# Side-chain replacements in a minibinder against Cmr5

The surface that this 73-residue minibinder covers on Cmr5, a protein of type III-B CRISPR systems, is mostly helical and brings together stretches from both ends of the target chain. Two binder helices lie against it.

Target sequence: MNLDLEAARTSQEIMKNTMGKQSKSVENLVTKTLGVLQENGIYACMLFLCSRSNTEKEIAKIIRSELLKMTDFVEKISLNSDNSKEIPDKEILEFLTNNICNDIDMLFFTKQLWEQTLIYTRYGAKARED

Starting binder sequence: NPYAGMNEEEKGAMYAELMRQYEREQNVVFADFLKKLAKEKSGKGRMDLWFDFLRKAVAVDEKYAKKVKLLYS

The predicted pose of the binder on its target:
């Protein structure tokens, strides 16, 4: 629907769910994620988020969860008979290839939506400055 | 409808003008946010500025979405 509205709402959720994390760490990871998205696209962006470790791991989980909620991922996974709490990285990446990357309009729309979300989130983290 | 009676060439020209206005308004909203953020020292005040920026950015988007809808109605 409204790209800026959905991006604004999602950025607020990311900031809310990262309240326990240092704002500089959130800003740094969001900045890296935005760079990967802009340079390499949505598949590479998600792969990057799935490959974070150590201190970045929990922030990356929050970011990728919120970005995926902006797609029909949750709806399509909830139709799976296995209601596992932890979704394997492989399943996330297969969703992207089968539902978004195979459709040029969805690919472009998703990239614009995630890009705007990450831009808003970066400024939220910068403003928070804890 | 302020766009009633426009032919397709006129609608295309108006769409381009609306997108330029949209971009300028969004740039003003963003620049104002950055100016205020540079001066604000309190954590609550900084977050209030960010929420205000988000509200204004969405409002500009909604304004121009309505104009485009009327243009092609």
């Amino acid at each position: 629907m409204n790209l800026d509205l959905e991006a604004a709402r999602t950025s607020q959720e990311i900031m809310k769910n990262t309240m326990g994390k240092q704002s500089k760490s959130v800003e740094n990871l969001v900045t890296k994620t935005l760079g990967v998205l802009q340079e390499n696209g949505i598949y590479a962006c998600m792969l990057f988020l799935c490959s974070r470790s150590n201190t970045e791991k929990e922030i990356a989980k929050i970011i990728r969860s919120e970005l995926l909620k902006m797609t029909d991922f949750v709806e399509k996974i909830s139709l799976n008979s296995d209601n596992s709490k932890e979704i394997p990285d492989k399943e996330i990446l297969e969703f992207l290839t089968n539902n978004i990357c195979n459709d040029i309009d969805m690919l472009f729309f998703t990239k614009q939506l995630w890009e705007q979300t990450l831009i808003y989130t970066r400024y939220g983290a910068k403003a928070r400055e804890d | 409808n302020p766009y009633a009676g426009m032919n397709e060439e006129e609608k295309g020209a108006m769409y381009a003008e609306l997108m330029r206005q949209y971009e300028r308004e969004q740039n003003v909203v963003f620049a104002d946010f950055l100016k205020k953020l540079a001066k604000e020292k309190s954590g609550k005040g900084r977050m209030d500025l960010w929420f205000d920026f988000l509200r204004k950015a969405v409002a500009v988007d909604e304004k121009y979405a309505k104009k485009v809808k009327l243009l092609y109605s």

All structures and effects on binding described here are computed, not measured. Each variant is made from, and compared with, the template: the best design up to that point.

## The aromatic center

Binder Phe33, in the first helix, rests against target Tyr123. Phe33→Val, compared with the starting template, produces far looser predicted binding. No reliable pose emerges, but valine is plausibly too short to replace the ring.

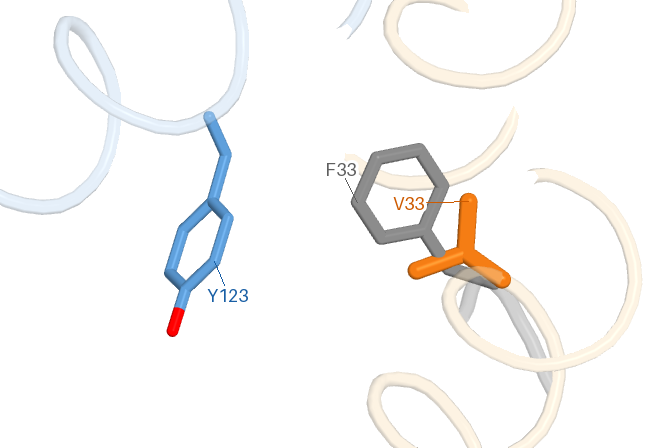
Phe33→Val laid onto the template's pose, with the old side chain gray, the new one orange and target Tyr123 blue. Each close-up shows one of several predicted models, with close polar atoms joined by dashes; the text counts only contacts that most of the models share.

Tyr22→Lys + Phe33→Trp alters both a hydrogen-bonding partner of target Asp4 and the ring against Tyr123. Carrying this pair, the modelled complex appears far less stable than the template. The binder cannot be placed with confidence, and neither replacement can be blamed alone.

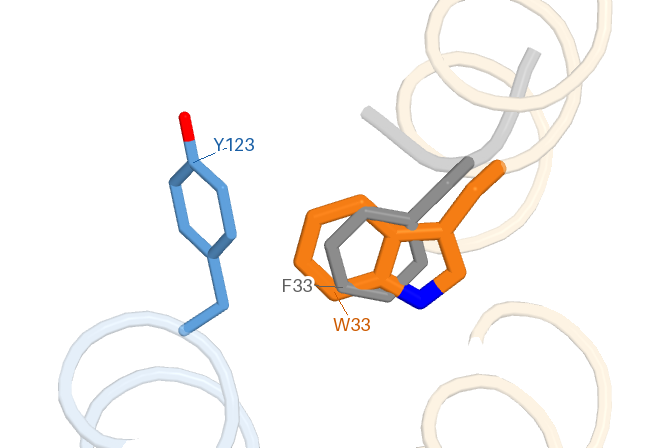
Phe33→Trp beside target Tyr123.

In the second helix, binder Leu54 touches target Ala8, Gln12 and Tyr120. When Leu54→Phe is applied, contact with the target is expected to weaken sharply. The new pose is uncertain; a rigid ring may not fit where leucine does.

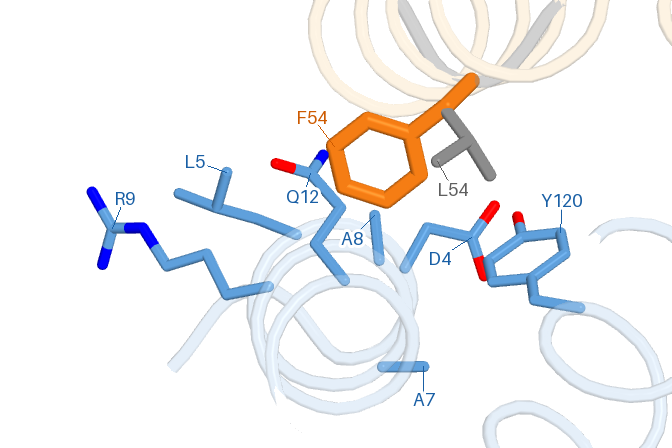
Leu54→Phe laid onto the template's pose, near target Ala8, Gln12 and Tyr120.

Binder Trp50 lies against target Ser11, Gln12, Met15, Tyr123 and Gly124, and hydrogen-bonds to the backbone of Tyr120. The Trp50→Met mutant is predicted to bind far less avidly than the template. It has no dependable pose, perhaps because methionine supplies neither the broad ring nor its hydrogen-bond donor.

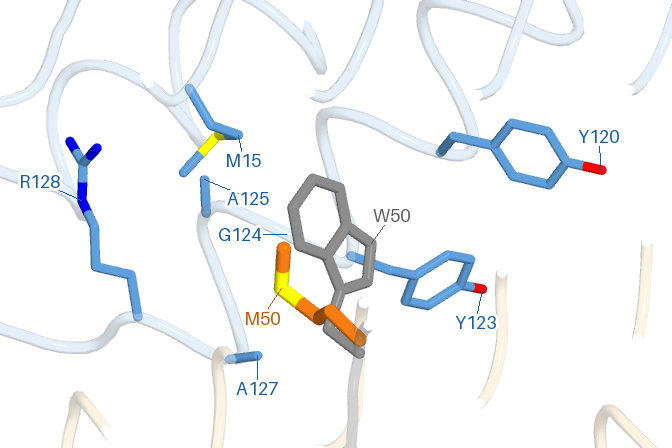
Trp50→Met laid onto the template's pose, near target Met15, Tyr120, Tyr123 and Gly124.

Binder Phe53 leans on target Tyr120. Phe53→Met produces far tighter predicted binding and becomes the template. Methionine touches both Tyr120 and Tyr123, while binder Phe30 gains contact with target Tyr120, and binder Leu34 and Leu37 reach target Lys126. Removing the rigid ring may let the first helix settle closer.

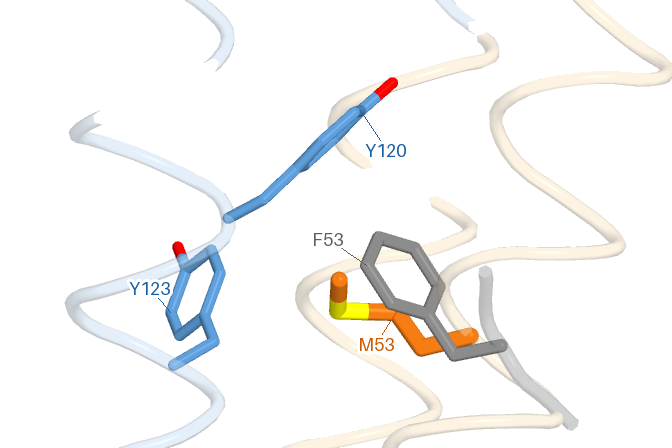
Phe53→Met beside target Tyr120 and Tyr123.

Phe33→Ala cuts the binder ring that meets target Tyr123 down to a methyl group. With this replacement, the computed complex appears far less stable than the template. Alanine makes no steady contact, binder Leu37 loses target Lys126, and binder Met53 loses target Tyr120. Phe33 thus seems to support its neighbors' packing as well as its own.

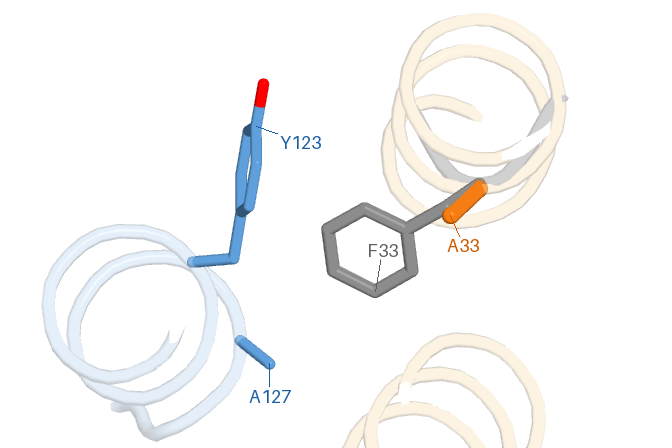
Phe33→Ala with target Tyr123 and Ala127.

## Polar contacts around the center

Binder Arg46 forms a salt bridge with target Glu129, touches Ala127 and hydrogen-bonds to the backbone of Lys126 and Ala127; binder Met53 meets target Tyr120 and Tyr123. With Arg46→Phe + Met53→Trp, the association is expected to weaken greatly. No trustworthy pose results. Lost polar bonds, crowding by tryptophan or both could be responsible.

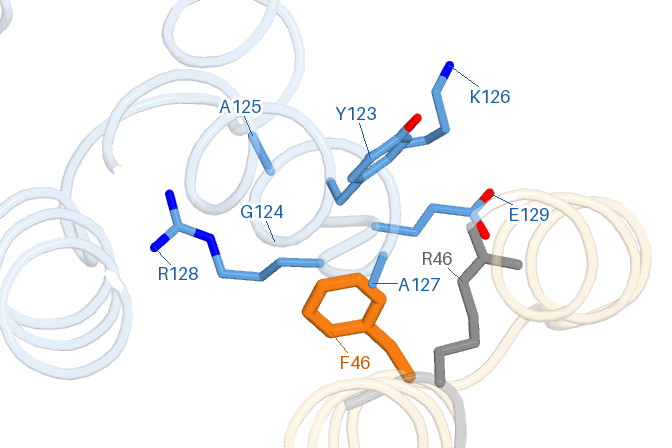
Arg46→Phe laid onto the template's pose, near target Lys126, Ala127 and Glu129.

Binder Asp61 touches target Asp4, placing like charges close together. The Asp61→Glu mutant is predicted to bind about as avidly as the template, which is retained. Glutamate still lies against Asp4, so any repulsion probably remains.

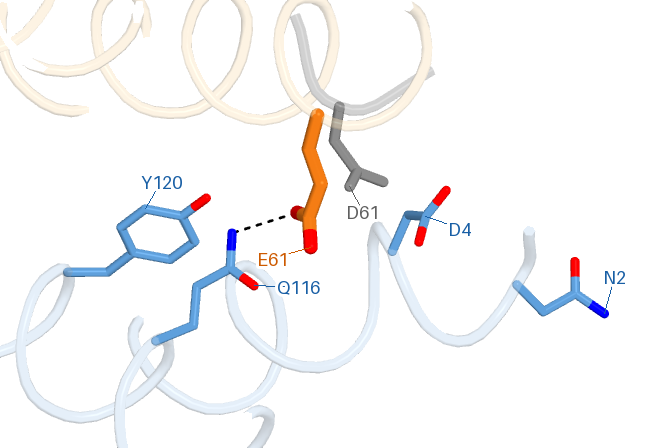
Asp61→Glu near target Asn2 and Asp4.

Binder Tyr22 hydrogen-bonds to target Asp4, and binder Phe30 covers target Ile119, Tyr120 and Tyr123. Tyr22→Lys + Phe30→Tyr produces tighter predicted binding, and both replacements enter the template. Lys22 only grazes Asp4, whereas Tyr30 keeps the ring contacts and adds a hydrogen bond to target Gln116. That bond is a plausible source of the gain, although no variant isolates it.

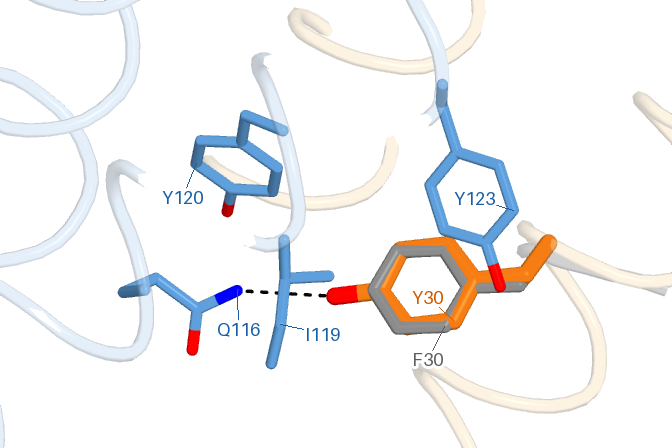
Phe30→Tyr among target Gln116, Ile119, Tyr120 and Tyr123.

## The second helix and the loop before it

Binder Val58 sits against target Asp4 and Leu5. Carrying Val58→Tyr, the modelled complex appears far less stable than the template. Tyrosine keeps Leu5 and gains packing and a hydrogen bond with target Asn2, but leaves Asp4. The new bond apparently cannot compensate for a poorer fit of the larger side chain.

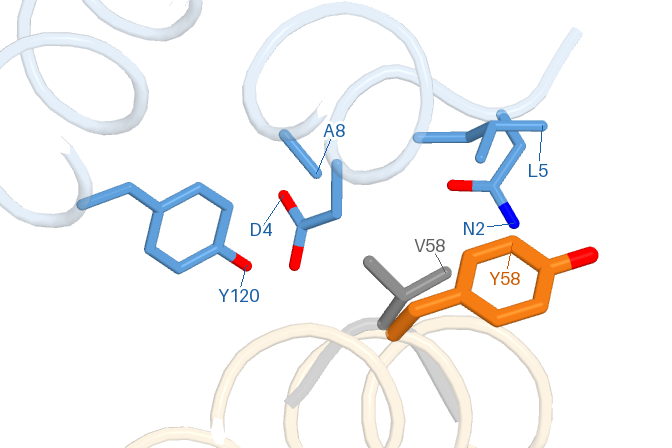
Val58→Tyr near target Asn2, Asp4 and Leu5.

Binder Glu40 lies in a loop and has no lasting contact with Cmr5. When Glu40→Gln is applied, binding is expected to persist essentially unchanged, and the template stays. Glutamine likewise finds no steady partner, which probably explains why the charge matters little.

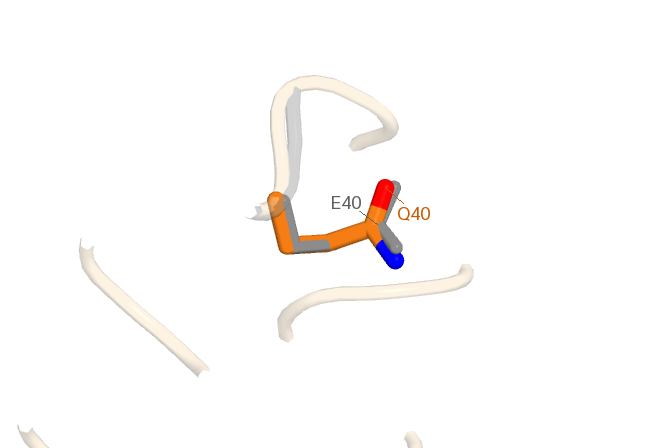
Glu40→Gln, with no target residue near enough to draw.

Trp50→Thr + Asp61→Arg replaces the binder ring spanning target Met15 and Tyr123, along with the acid beside target Asp4. This mutant is predicted to bind far less avidly than the template. Its pose is unresolved. Loss of tryptophan is the likely cause, given Trp50→Met, but the effect of arginine remains unknown.

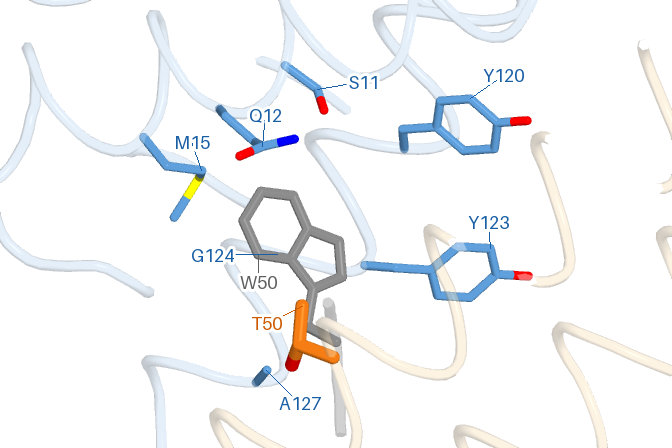
Trp50→Thr laid onto the template's pose, near target Gln12, Met15, Tyr120 and Tyr123.

Asp61→Gly removes the binder side chain that presses a negative charge against target Asp4. It produces tighter predicted binding and joins the template. Glycine scarcely meets Asp4, and binder Met53 loses target Tyr120. Since packing diminishes, relief of charge repulsion is the likelier explanation, consistent with the neutral result for glutamate.

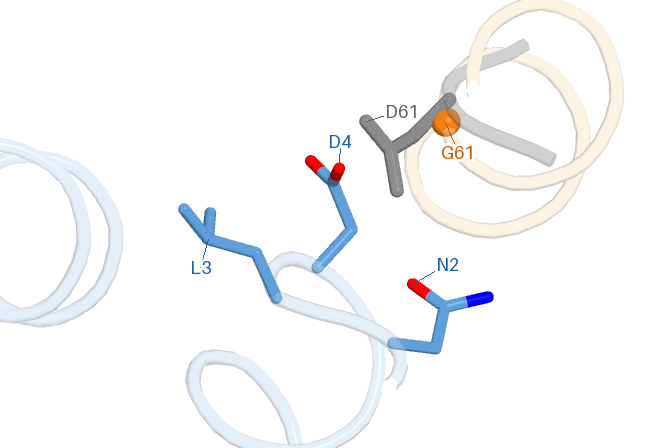
Asp61→Gly beside target Asn2, Leu3 and Asp4.

In this template, binder Lys22 forms a salt bridge with target Asp4, and binder Val58 touches target Asp4 and Leu5. Carrying Lys22→Gln + Val58→Leu, the computed complex appears less stable. Leucine extends its packing to target Ala8, but glutamine only brushes Asp4. The cost may lie in the lost salt bridge, the added bulk or both.

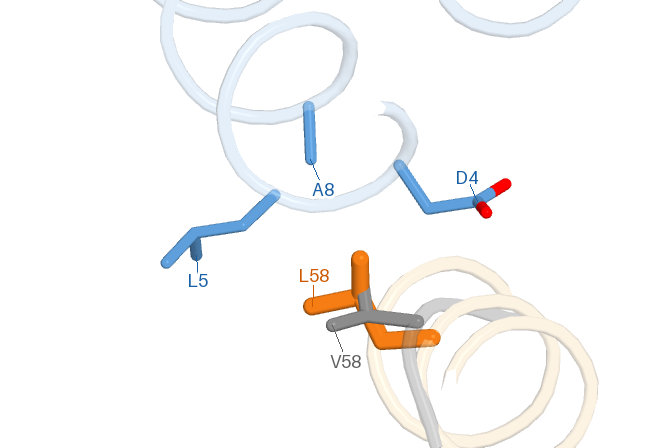
Val58→Leu against target Asp4, Leu5 and Ala8.

## Around target Tyr123

Binder Leu34 contacts target Tyr123 and Lys126. With Leu34→Glu, predicted binding remains about the same, so the template keeps leucine. Glutamate still touches Tyr123 and forms a salt bridge with Lys126, which may just offset the cost of shielding a charge from water.

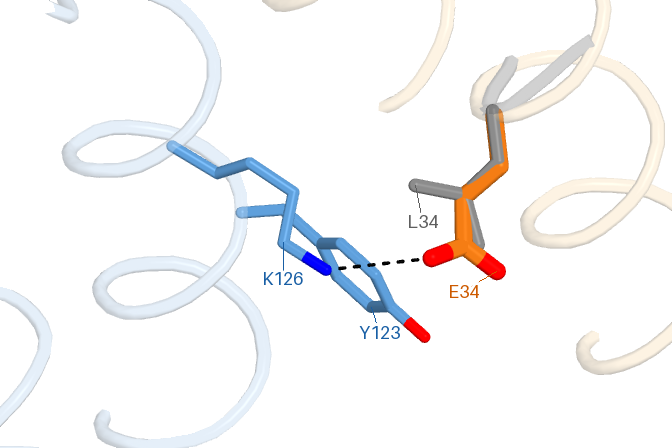
Leu34→Glu beside target Tyr123 and Lys126.

Binder Tyr30 hydrogen-bonds to target Gln116 and covers Ile119, Tyr120 and Tyr123, the last of which also meets binder Met53. The Tyr30→Met + Met53→Ile mutant is predicted to bind less avidly than the template. Met30 retains only Tyr120 and Tyr123, and Ile53 has no consistent target contact. Either loss could account for the decline.

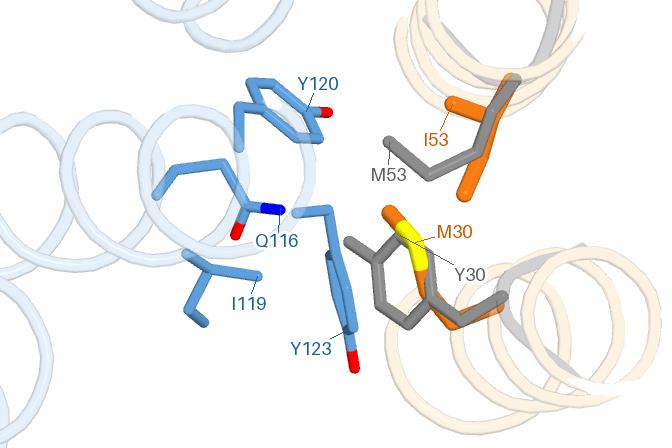
Tyr30→Met + Met53→Ile with target Gln116, Ile119, Tyr120 and Tyr123.

Met53→Leu changes that same binder neighbor of target Tyr123 on its own. It produces roughly equivalent predicted binding, and the template keeps methionine. Leucine touches both Tyr120 and Tyr123, suggesting that this site suits a medium-sized nonpolar side chain and has no special need for sulfur.

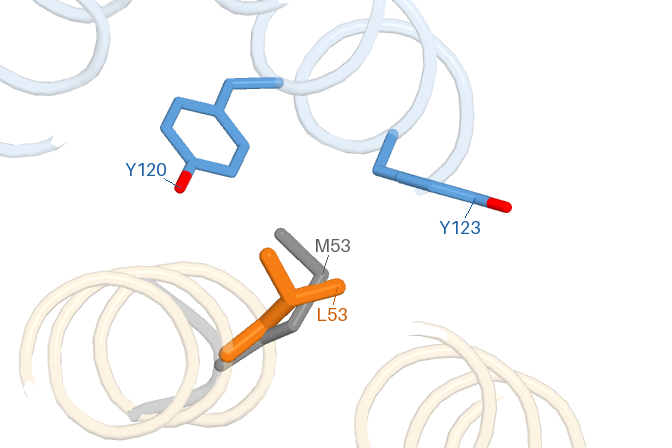
Met53→Leu beside target Tyr120 and Tyr123.

## The whole interface

The best design of the series carries Tyr22→Lys + Phe30→Tyr + Phe53→Met + Asp61→Gly. It is predicted to bind far more tightly than the starting design, and its interface is modelled with confidence.

Final binder sequence: NPYAGMNEEEKGAMYAELMRQKEREQNVVYADFLKKLAKEKSGKGRMDLWFDMLRKAVAVGEKYAKKVKLLYS

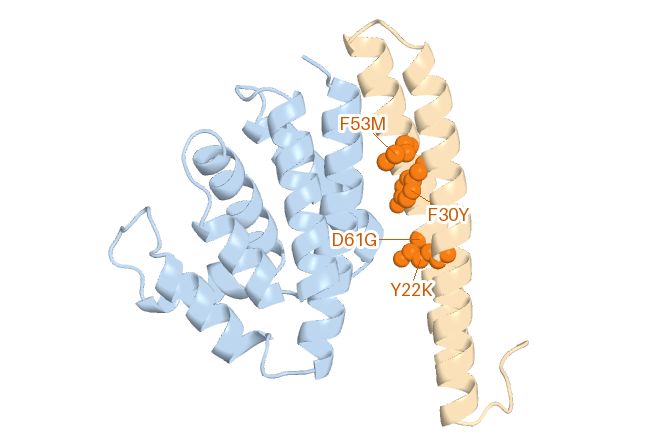
The final complex, with the target pale blue, the binder pale orange and side chains that differ from the start as orange spheres.

The predictions favor a binder built around Trp50, which bridges the target's helices and bonds to its backbone, and Phe33, which rests on target Tyr123 and Ala127. Shrinking either is costly. Beside them, moderate size is preferred: methionine or leucine at binder position 53, leucine at 54 and valine at 58. Aromatic rings fare poorly at all three.

Around this core, the favored design pairs binder Tyr30 with target Gln116, binder Lys22 and Gln26 with target Asp4, and binder Arg46 with target Glu129 and the nearby backbone, although their separate contributions are not established. Binder position 34 accepts leucine or glutamate, and position 40 glutamate or glutamine. At position 61, the predictions favor glycine and argue against placing an acidic side chain next to target Asp4.